# Fitting a nanobody to a helix and a strand of TonB

A protein surface that mixes hydrocarbon, charge and exposed backbone asks several things of a binder at once. Greasy side chains need cover, charged ones need water or a partner, and backbone groups need well-aligned hydrogen bonds. The C-terminal region of a Chitinophaga TonB protein posed this problem at a site where a lysine-rich helix lay beside a strand.

Target sequence: MNVFTQVDHMPEYPGGKAALAKFLVKNFRYPEQEQFQATFFCRFVIDTTGKVIAAGILNKSLAEWSPAERALVNAVTKMPKWKPGSCAGKVVPVLFVLPLRL

Starting nanobody: QVQLVESGGGLVQAGGSLRLSCAASGSILYIDIMGWYRQAPGKQREVVATSKDDGITNYADSVKGRFTISRDNDKNTVDLQMNNLKPEDTADYYCRATAITEGFLYGAYWGQGTQVTVSS

Backbone model:
């Protein structure tokens, strides 16, 4: 599968970035009073139908995932369909890297 | 990247009322919790009242029935109506919000505080 990383129109979560942020808070419990500064790089593909596939943590195998990273991947797999990305007027599968800082 | 601007503090007689207001601005994607905290001289900072975006509120026992928190998600504001004020309510009052900003950074943000003084 030829997966794109830069396209004319990136995939869009239904309701935009604000709706995505709300989804993440409700599905990947953010620490309320923590001083932790951790960055998680969740990667996934938005396919041509808008489905989230191939979710994981960038540059890590499953055995290397922390409990927080596993929770993040699980939350990402529960996402509704996105609006797929396009390039030159054609819908294409797009790699999305979601950097979350806690 | 989130600025909280407080207003409404001041000097009031015991039994009186004040309304505190806090407005959040900046590169905000989603505000999770907004609330009010206070710190009296020589005491630890304590939670006064909190409001989640779905309308769930929580109050310290010492203020229940006297204080009312209200939140406007369209304006990104949170207000604290303080009735039947007592000298022990004298403190610096701080607005706090937890939010996700651009770049999906989750954090807690504080206002500079507003002084409430309740004289007997």
């Amino acid at each position: 599968m030829n997966v794109f990383t830069q396209v004319d129109h990136m995939p869009e979560y239904p309701g935009g970035k604000a709706a995505l942020a709300k989804f993440l808070v409700k599905n990947f419990r953010y620490p309320e009073q923590e001083q932790f500064q951790a960055t998680f790089f969740c990667r996934f593909v938005i396919d041509t139908t808008g489905k989230v596939i191939a979710a994981g943590i960038l540059n890590k195998s499953l055995a290397e995932w922390s409990p927080a990273e596993r929770a993040l991947v699980n939350a990402v797999t529960k996402m509704p369909k996105w609006k797929p990305g396009s390039c030159a007027g054609k819908v294409v599968p797009v790699l999305f890297v979601l950097p979350l800082r806690l | 990247q989130v600025q909280l601007v407080e207003s409404g503090g001041g000097l009031v007689q015991a039994g009186g009322s004040l309304r505190l207001s806090c407005a959040a601005s900046g590169s905000i994607l989603y505000i999770d919790i907004m609330g009010w905290y206070r710190q009296a001289p020589g005491k630890q900072r304590e939670v006064v009242a909190t409001s989640k975006d779905d309308g769930i509120t929580n109050y310290a026992d010492s203020v229940k029935g006297r204080f009312t928190i209200s939140r406007d998600n369209d304006k990104n504001t949170v207000d604290l109506q303080m009735n039947n004020l007592k000298p022990e309510d004298t403190a610096d009052y701080y607005c706090r919000a937890t939010a996700i900003t651009e770049g999906f950074l989750y954090g807690a943000y504080w206002g500079q505080g507003t002084q409430v003084t309740v004289s007997s």

Every structure and binding effect described here was computed, not measured. Numbering runs sequentially along each chain rather than following an antibody scheme. Each design was made from, and compared with, the best one so far, called the reference.

## Leu105→Pro

The binder's Leu105, in CDR3, rested against the target's Arg101. With proline there, binding would probably have been severely compromised, and no reliable bound arrangement emerged. The binder residues on either side both hydrogen-bonded to Arg101's backbone, so rigid proline, which lacks an amide hydrogen, may have distorted that pairing.

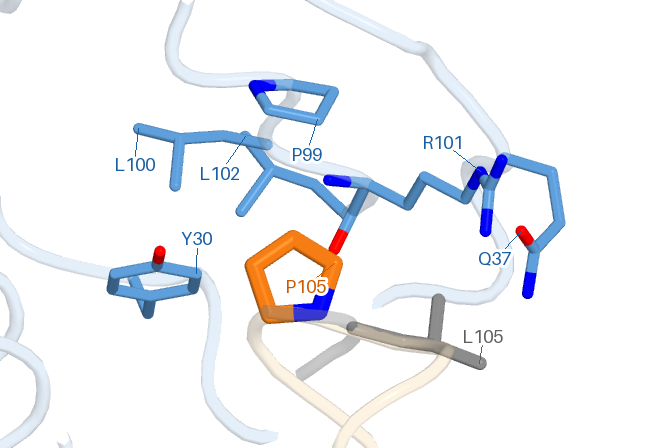
Leu105→Pro overlaid on the earlier pose near target Arg101, with the old side chain gray, the new one orange and target residues blue. These views use one predicted model apiece and draw its polar contacts as dashes; the text follows the consensus of the predictions, so the two can differ.

## Tyr30→Leu and Tyr106→Val

The binder's Tyr30, in CDR1, lay across Ala21, Lys22 and Val25 of the target helix. Its Tyr106, in CDR3, met the target's own Tyr30 and paired with Arg101's backbone. Predicted binding was far weaker than for the reference, and the complex could not be placed with confidence. Smaller side chains may have covered too little surface, but neither mutation could be singled out.

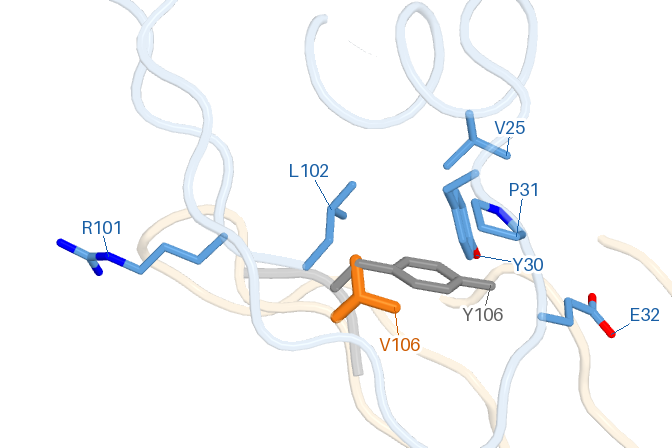
Tyr106→Val near target Val25, Tyr30, Arg101 and Leu102.

## Leu105→Thr

This design replaced the binder leucine beside target Arg101 with threonine. It counted as a predicted upgrade and became the reference. Thr105 touched the same arginine, so the contacts did not explain the gain. Threonine's preference for extended backbone may have helped.

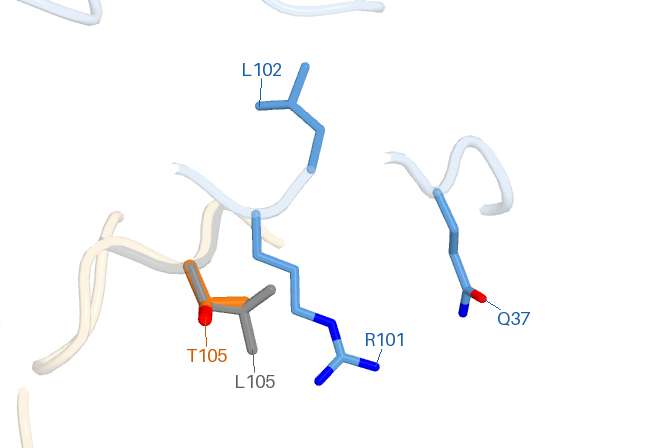
Leu105→Thr beside target Gln37, Arg101 and Leu102.

## Tyr30→Phe

This mutation removed the hydroxyl from the binder ring lying on target Ala21, Lys22 and Val25. Binding would probably have been about the same, and the reference stayed. Phenylalanine kept those contacts, suggesting that the hydroxyl contributed little, although the binder's Ile100 lost touch with target Tyr30.

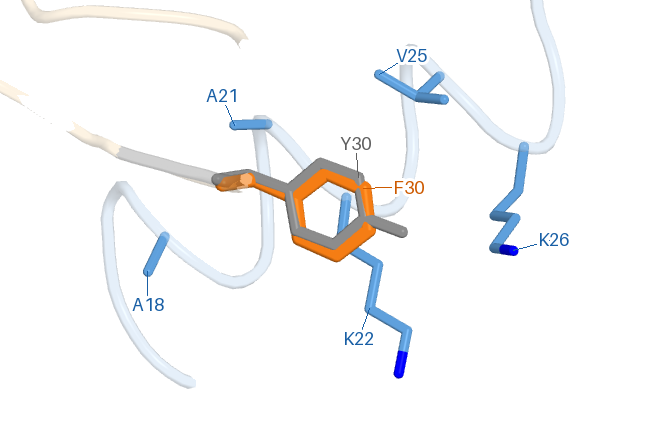
Tyr30→Phe against target Ala21, Lys22 and Val25.

## Leu29→Trp and Glu102→Lys

The binder's Leu29, in CDR1, touched target Lys17 and Ala21, while Glu102, in CDR3, formed a salt bridge with Lys17. Modelled binding seemed weaker than for the reference. Trp29 kept only Lys17, and Lys102 found no lasting partner. Putting like charges together was a plausible cost, but so was the tryptophan's fit.

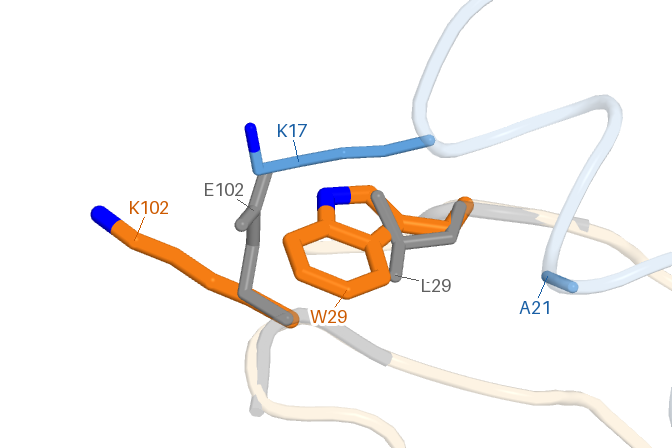
Leu29→Trp and Glu102→Lys near target Lys17 and Ala21.

## Arg96→Asp

The binder's Arg96, at the base of CDR3, only grazed target Glu32 and Glu34. Aspartate was a predicted downgrade. It made no stable contact, and the binder's Ile100 and Tyr106 both lost target Tyr30. The arginine may have offered a loose attraction to the glutamates, or helped support the loop.

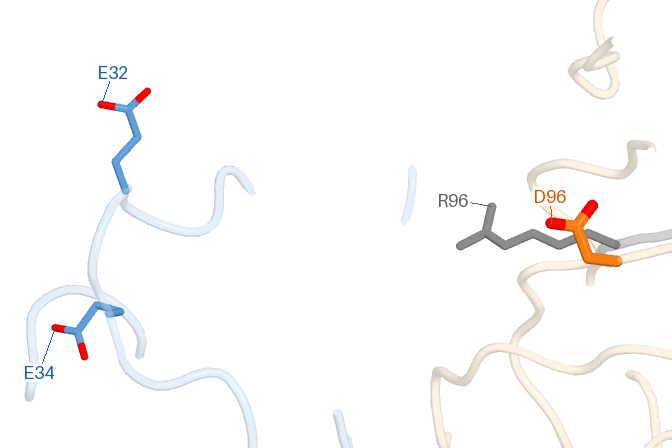
Arg96→Asp near target Glu32 and Glu34.

## Ile100→Leu and Phe104→Leu

In CDR3, Ile100 touched target Ala21, Val25 and Tyr30. Phe104 bridged the target's helix (Leu20, Ala21, Leu24) and strand (Leu98, Leu100). With leucine at both positions, binding would probably have suffered. The binder's Leu100 lost target Tyr30, while Leu104 kept the strand and its backbone bond to Arg101 but let go of the helix. Leucine was perhaps too small to span the gap, though the two effects were not separated.

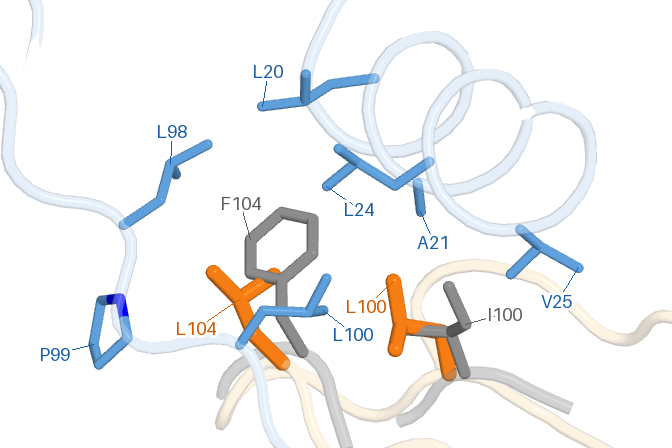
Ile100→Leu and Phe104→Leu by target Leu20, Ala21, Leu24, Val25, Leu98 and Leu100.

## Asp32→Lys and Gly103→Tyr

The binder's Asp32, in CDR1, sat against target Val25, and Gly103, in CDR3, brushed Pro99. Computed binding fell below the reference. Lys32 still met Val25, but Tyr103 held nothing. The binder's Glu102 gained a backbone hydrogen bond to Lys17, while Asp53 in CDR2 lost its salt bridge to Lys22 and Ile100 lost target Tyr30. Added positive charge near the lysines, or lost glycine flexibility, could have been responsible.

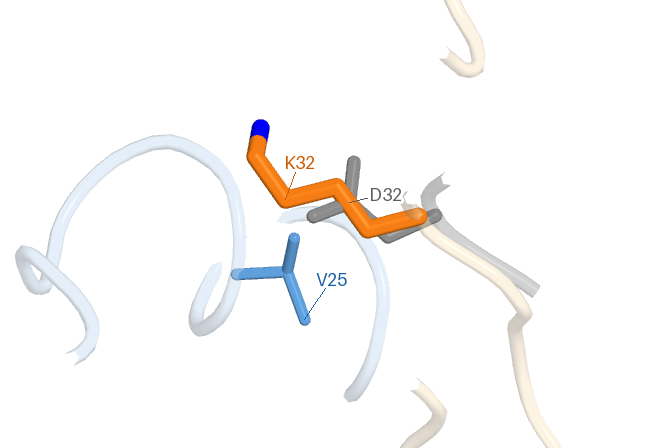
Asp32→Lys beside target Val25.

## Arg96→Gly and Tyr106→Thr

The binder's Arg96 skimmed target Glu32 and Glu34, and Tyr106 now covered target Val25 and Tyr30. The pair amounted to a large predicted downgrade. Gly96 made no contact. Thr106 kept the backbone pairing, added a hydrogen bond to Arg101's backbone and touched Leu102, but left Val25 and Tyr30. The binder's Ile100 lost that tyrosine too. The extra bond apparently could not offset the lost packing, the lost arginine, or both.

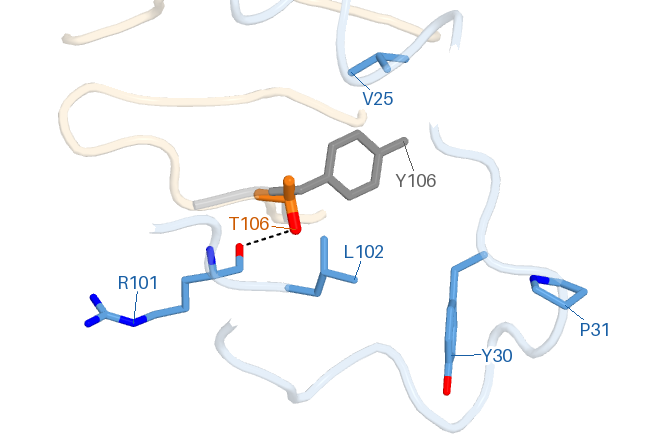
Tyr106→Thr among target Val25, Tyr30, Arg101 and Leu102.

## Tyr30→Phe and Gly107→Arg

The binder's Tyr30 lay on target Ala21, Lys22 and Val25, whereas Gly107, in CDR3, had no regular partner. With both mutations, binding would probably have improved, and this design became the reference. Phe30 kept the helix contacts, and Ile100 again lost target Tyr30. Arg107 leaned on target Leu102 and hydrogen-bonded to its backbone. Since Tyr30→Phe alone had been neutral, the arginine likely supplied the gain.

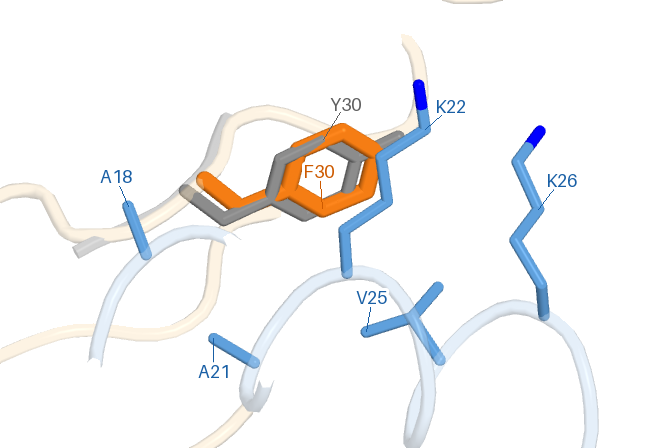
Tyr30→Phe, one of the two mutations, over target Ala21, Lys22 and Val25.

## Phe30→Leu and Phe104→Val

The binder's Phe30 covered the target helix around Lys22, and Phe104 sat between helix and strand. Predicted binding was far below the reference, with no trustworthy model of the complex. Both broad rings had given way to smaller side chains, which probably weakened the hydrophobic fit, though their shares were unknown.

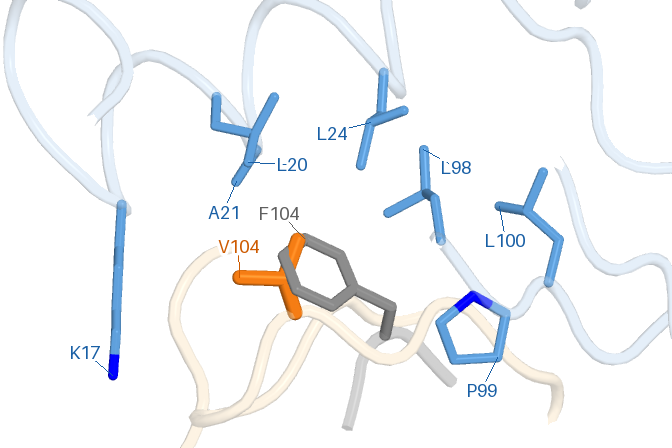
Phe104→Val near target Leu20, Leu24, Leu98 and Leu100.

## Arg107→Glu

The binder's Arg107 engaged target Leu102 through packing and a hydrogen bond. Glutamate was a downgrade in the predictions, and it lost both interactions. Being shorter, and unable to donate a side-chain hydrogen bond when charged, it was probably a poor partner for that backbone.

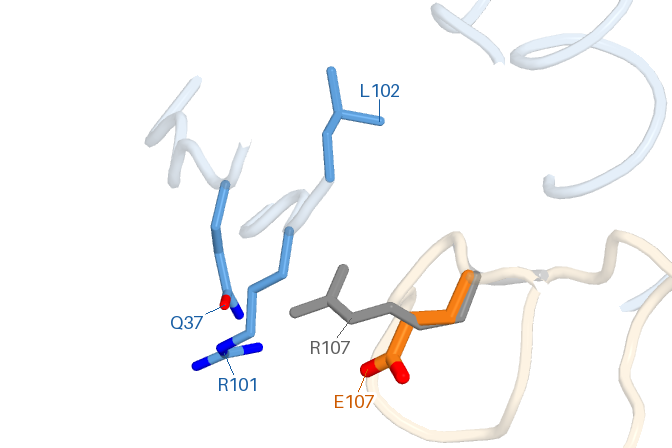
Arg107→Glu near target Gln37, Arg101 and Leu102.

## Ile33→Val and Phe104→Trp

The binder's Ile33, in CDR1, had no consistent target contact, while Phe104 nestled among the leucines of helix and strand. With these mutations, binding would probably have changed little, so the reference stood. Val33 remained uninvolved. Trp104 kept the helix contacts, Leu98 and the backbone bond, and traded target Leu100 for Lys17 and Pro99. The site seemed to accept a larger ring without rewarding it.

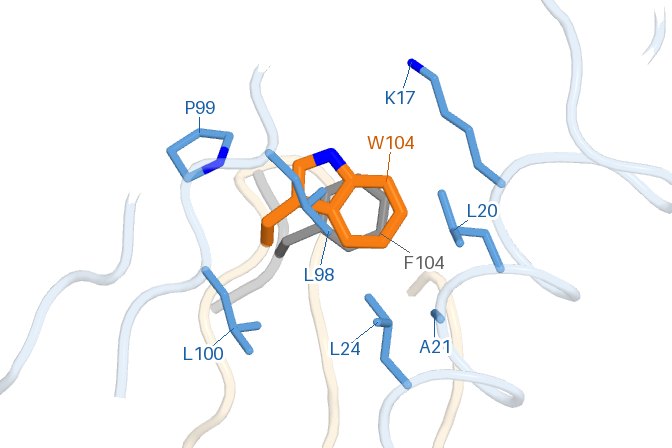
Phe104→Trp among target Lys17, Leu20, Leu24, Leu98 and Pro99.

## Thr101→Asp and Tyr106→Leu

The binder's Thr101, in CDR3, made no persistent contact, and Tyr106 by now touched target Val25 and Leu102. Modelled binding seemed stronger than for the reference, which this design replaced. Leu106 kept those partners and the backbone pairing, and added target Tyr30. Elsewhere, the binder's Leu29 gained Ala18 and Phe104 lost target Leu100. Leucine may have fitted the hydrophobic patch better, but Asp101, though it touched nothing, could have helped through attraction to the lysines.

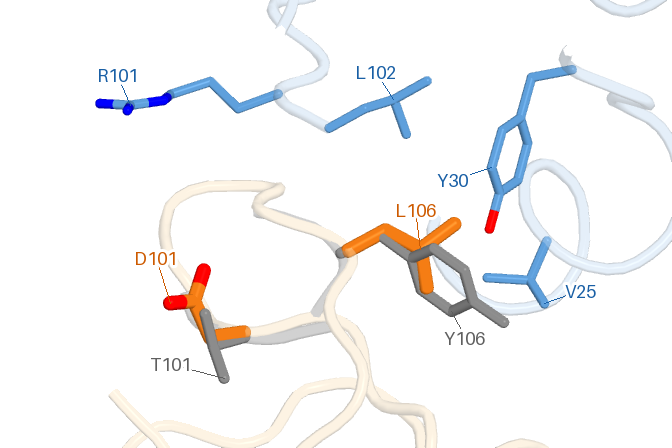
Tyr106→Leu and Thr101→Asp, with target Val25, Tyr30, Arg101 and Leu102.

## Leu106→Gln

The binder's Leu106 sat among target Val25, Tyr30 and Leu102. Glutamine was a predicted step down. It retained Leu102 and the backbone pairing but lost Val25 and Tyr30. The binder's Leu29 also left Ala18, and the Glu102 salt bridge to Lys17 disappeared. A polar amide probably suited this greasy patch less well than hydrocarbon.

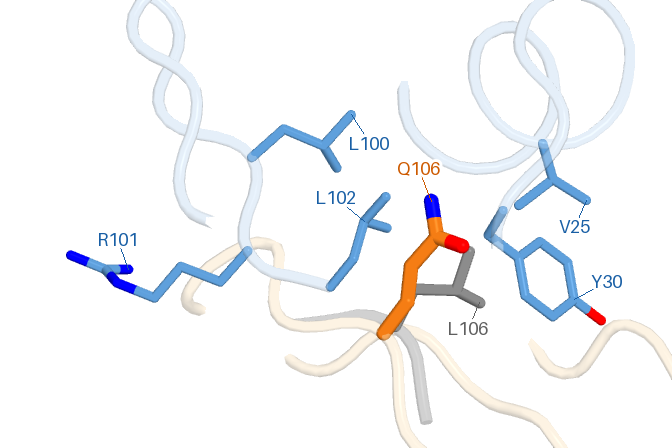
Leu106→Gln among target Val25, Tyr30 and Leu102.

## Leu29→Ile and Asp32→Phe

The binder's Leu29 touched target Lys17, Ala18 and Ala21. Asp32 met Val25 and now formed a salt bridge with Lys26. With both replaced, binding would probably have been badly compromised. Ile29 lost Ala21, and Phe32 lay on Lys22 and Val25 without the salt bridge. The binder's Phe104 regained target Leu100, but Phe30 and Ile100 left Val25 and Asp53 lost Lys26. Together the mutations seemed to have unsettled the grip on the helix.

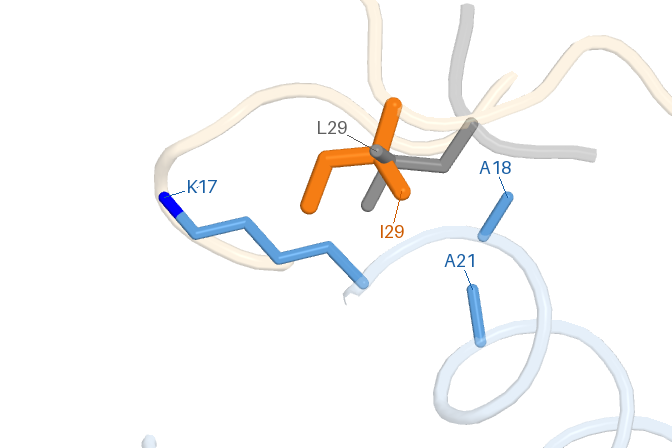
Leu29→Ile beside target Lys17, Ala18 and Ala21.

## Asp32→Gly and Phe104→Met

The binder's Asp32 engaged target Val25 and Lys26, and Phe104 touched Leu20, Ala21, Leu24 and Leu98. Computed binding was weaker than for the reference. Gly32 only skimmed Val25, while Met104 kept its backbone bond but otherwise reached only Lys17. The binder's Phe30 gained Ala21 and Ile100 gained Leu24, but Leu29 lost Ala18, Glu102 its salt bridge and Leu106 its hold on Val25. Losing either the acid or the ring could have explained the decline.

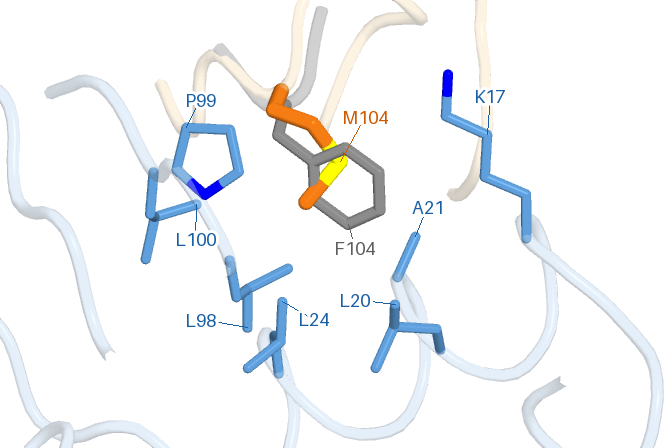
Phe104→Met near target Lys17, Leu20, Leu24 and Leu98.

## Phe104→Gly

This mutation alone removed the binder ring lodged between the target's helix and strand. It was a severe predicted downgrade, leaving no credible bound structure. Glycine presumably left the leucines uncovered and loosened the backbone that paired with Arg101.

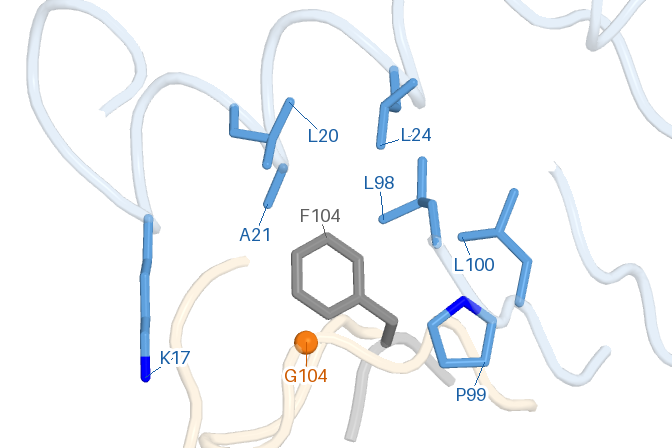
Phe104→Gly near target Leu20, Leu24 and Leu98.

## Thr105→Phe

The binder's Thr105 rested against target Arg101. With phenylalanine, binding would probably have been essentially unchanged, and the reference was kept. Phe105 added Leu102, and the binder's Asp32 gained a hydrogen bond to target Tyr30. The contacts did not explain why these additions brought no benefit, or why both threonine and phenylalanine served here when leucine had done less well.

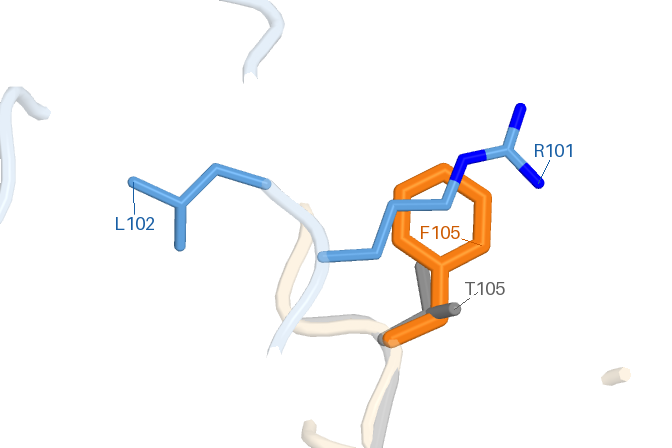
Thr105→Phe beside target Arg101 and Leu102.

## What this target wants

The best design carried Tyr30→Phe, Thr101→Asp, Leu105→Thr, Tyr106→Leu and Gly107→Arg. It was predicted to bind far better than the starting nanobody, with a confidently modelled interface.

Final nanobody: QVQLVESGGGLVQAGGSLRLSCAASGSILFIDIMGWYRQAPGKQREVVATSKDDGITNYADSVKGRFTISRDNDKNTVDLQMNNLKPEDTADYYCRATAIDEGFTLRAYWGQGTQVTVSS

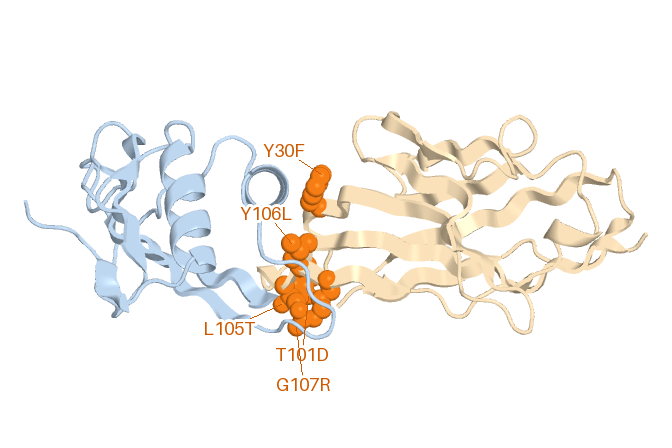
The final complex, with the target pale blue, the binder pale orange and side chains that differ from the start as orange spheres.

The predictions favored a large aromatic at binder position 104, Phe or Trp, bridging the target's helix and strand. They favored leucine at 106 against target Val25, Tyr30 and Leu102. Both positions paired with Arg101's backbone, and Thr or Phe served between them. Arginine was preferred at 107, although its Leu102 contacts were not evident in the final model.

Along the helix, the favored binder kept Leu29, Ile100 and an aromatic at 30 on the surface around target Ala21 and Val25. Its acids met the target's lysines: Glu102 with Lys17, Asp32 with Lys26, and Asp53 with Lys22 and Lys26. Most of this evidence came from paired mutations, and Asp53 was never varied, so individual contributions remained uncertain.

The predictions argued most directly against glycine at 104, proline at 105, glutamine at 106, and acids at 96 or 107. Paired mutations also counselled against shrinking the rings at 30 and 104, putting Val or Thr at 106, and giving up the acids that faced the lysines.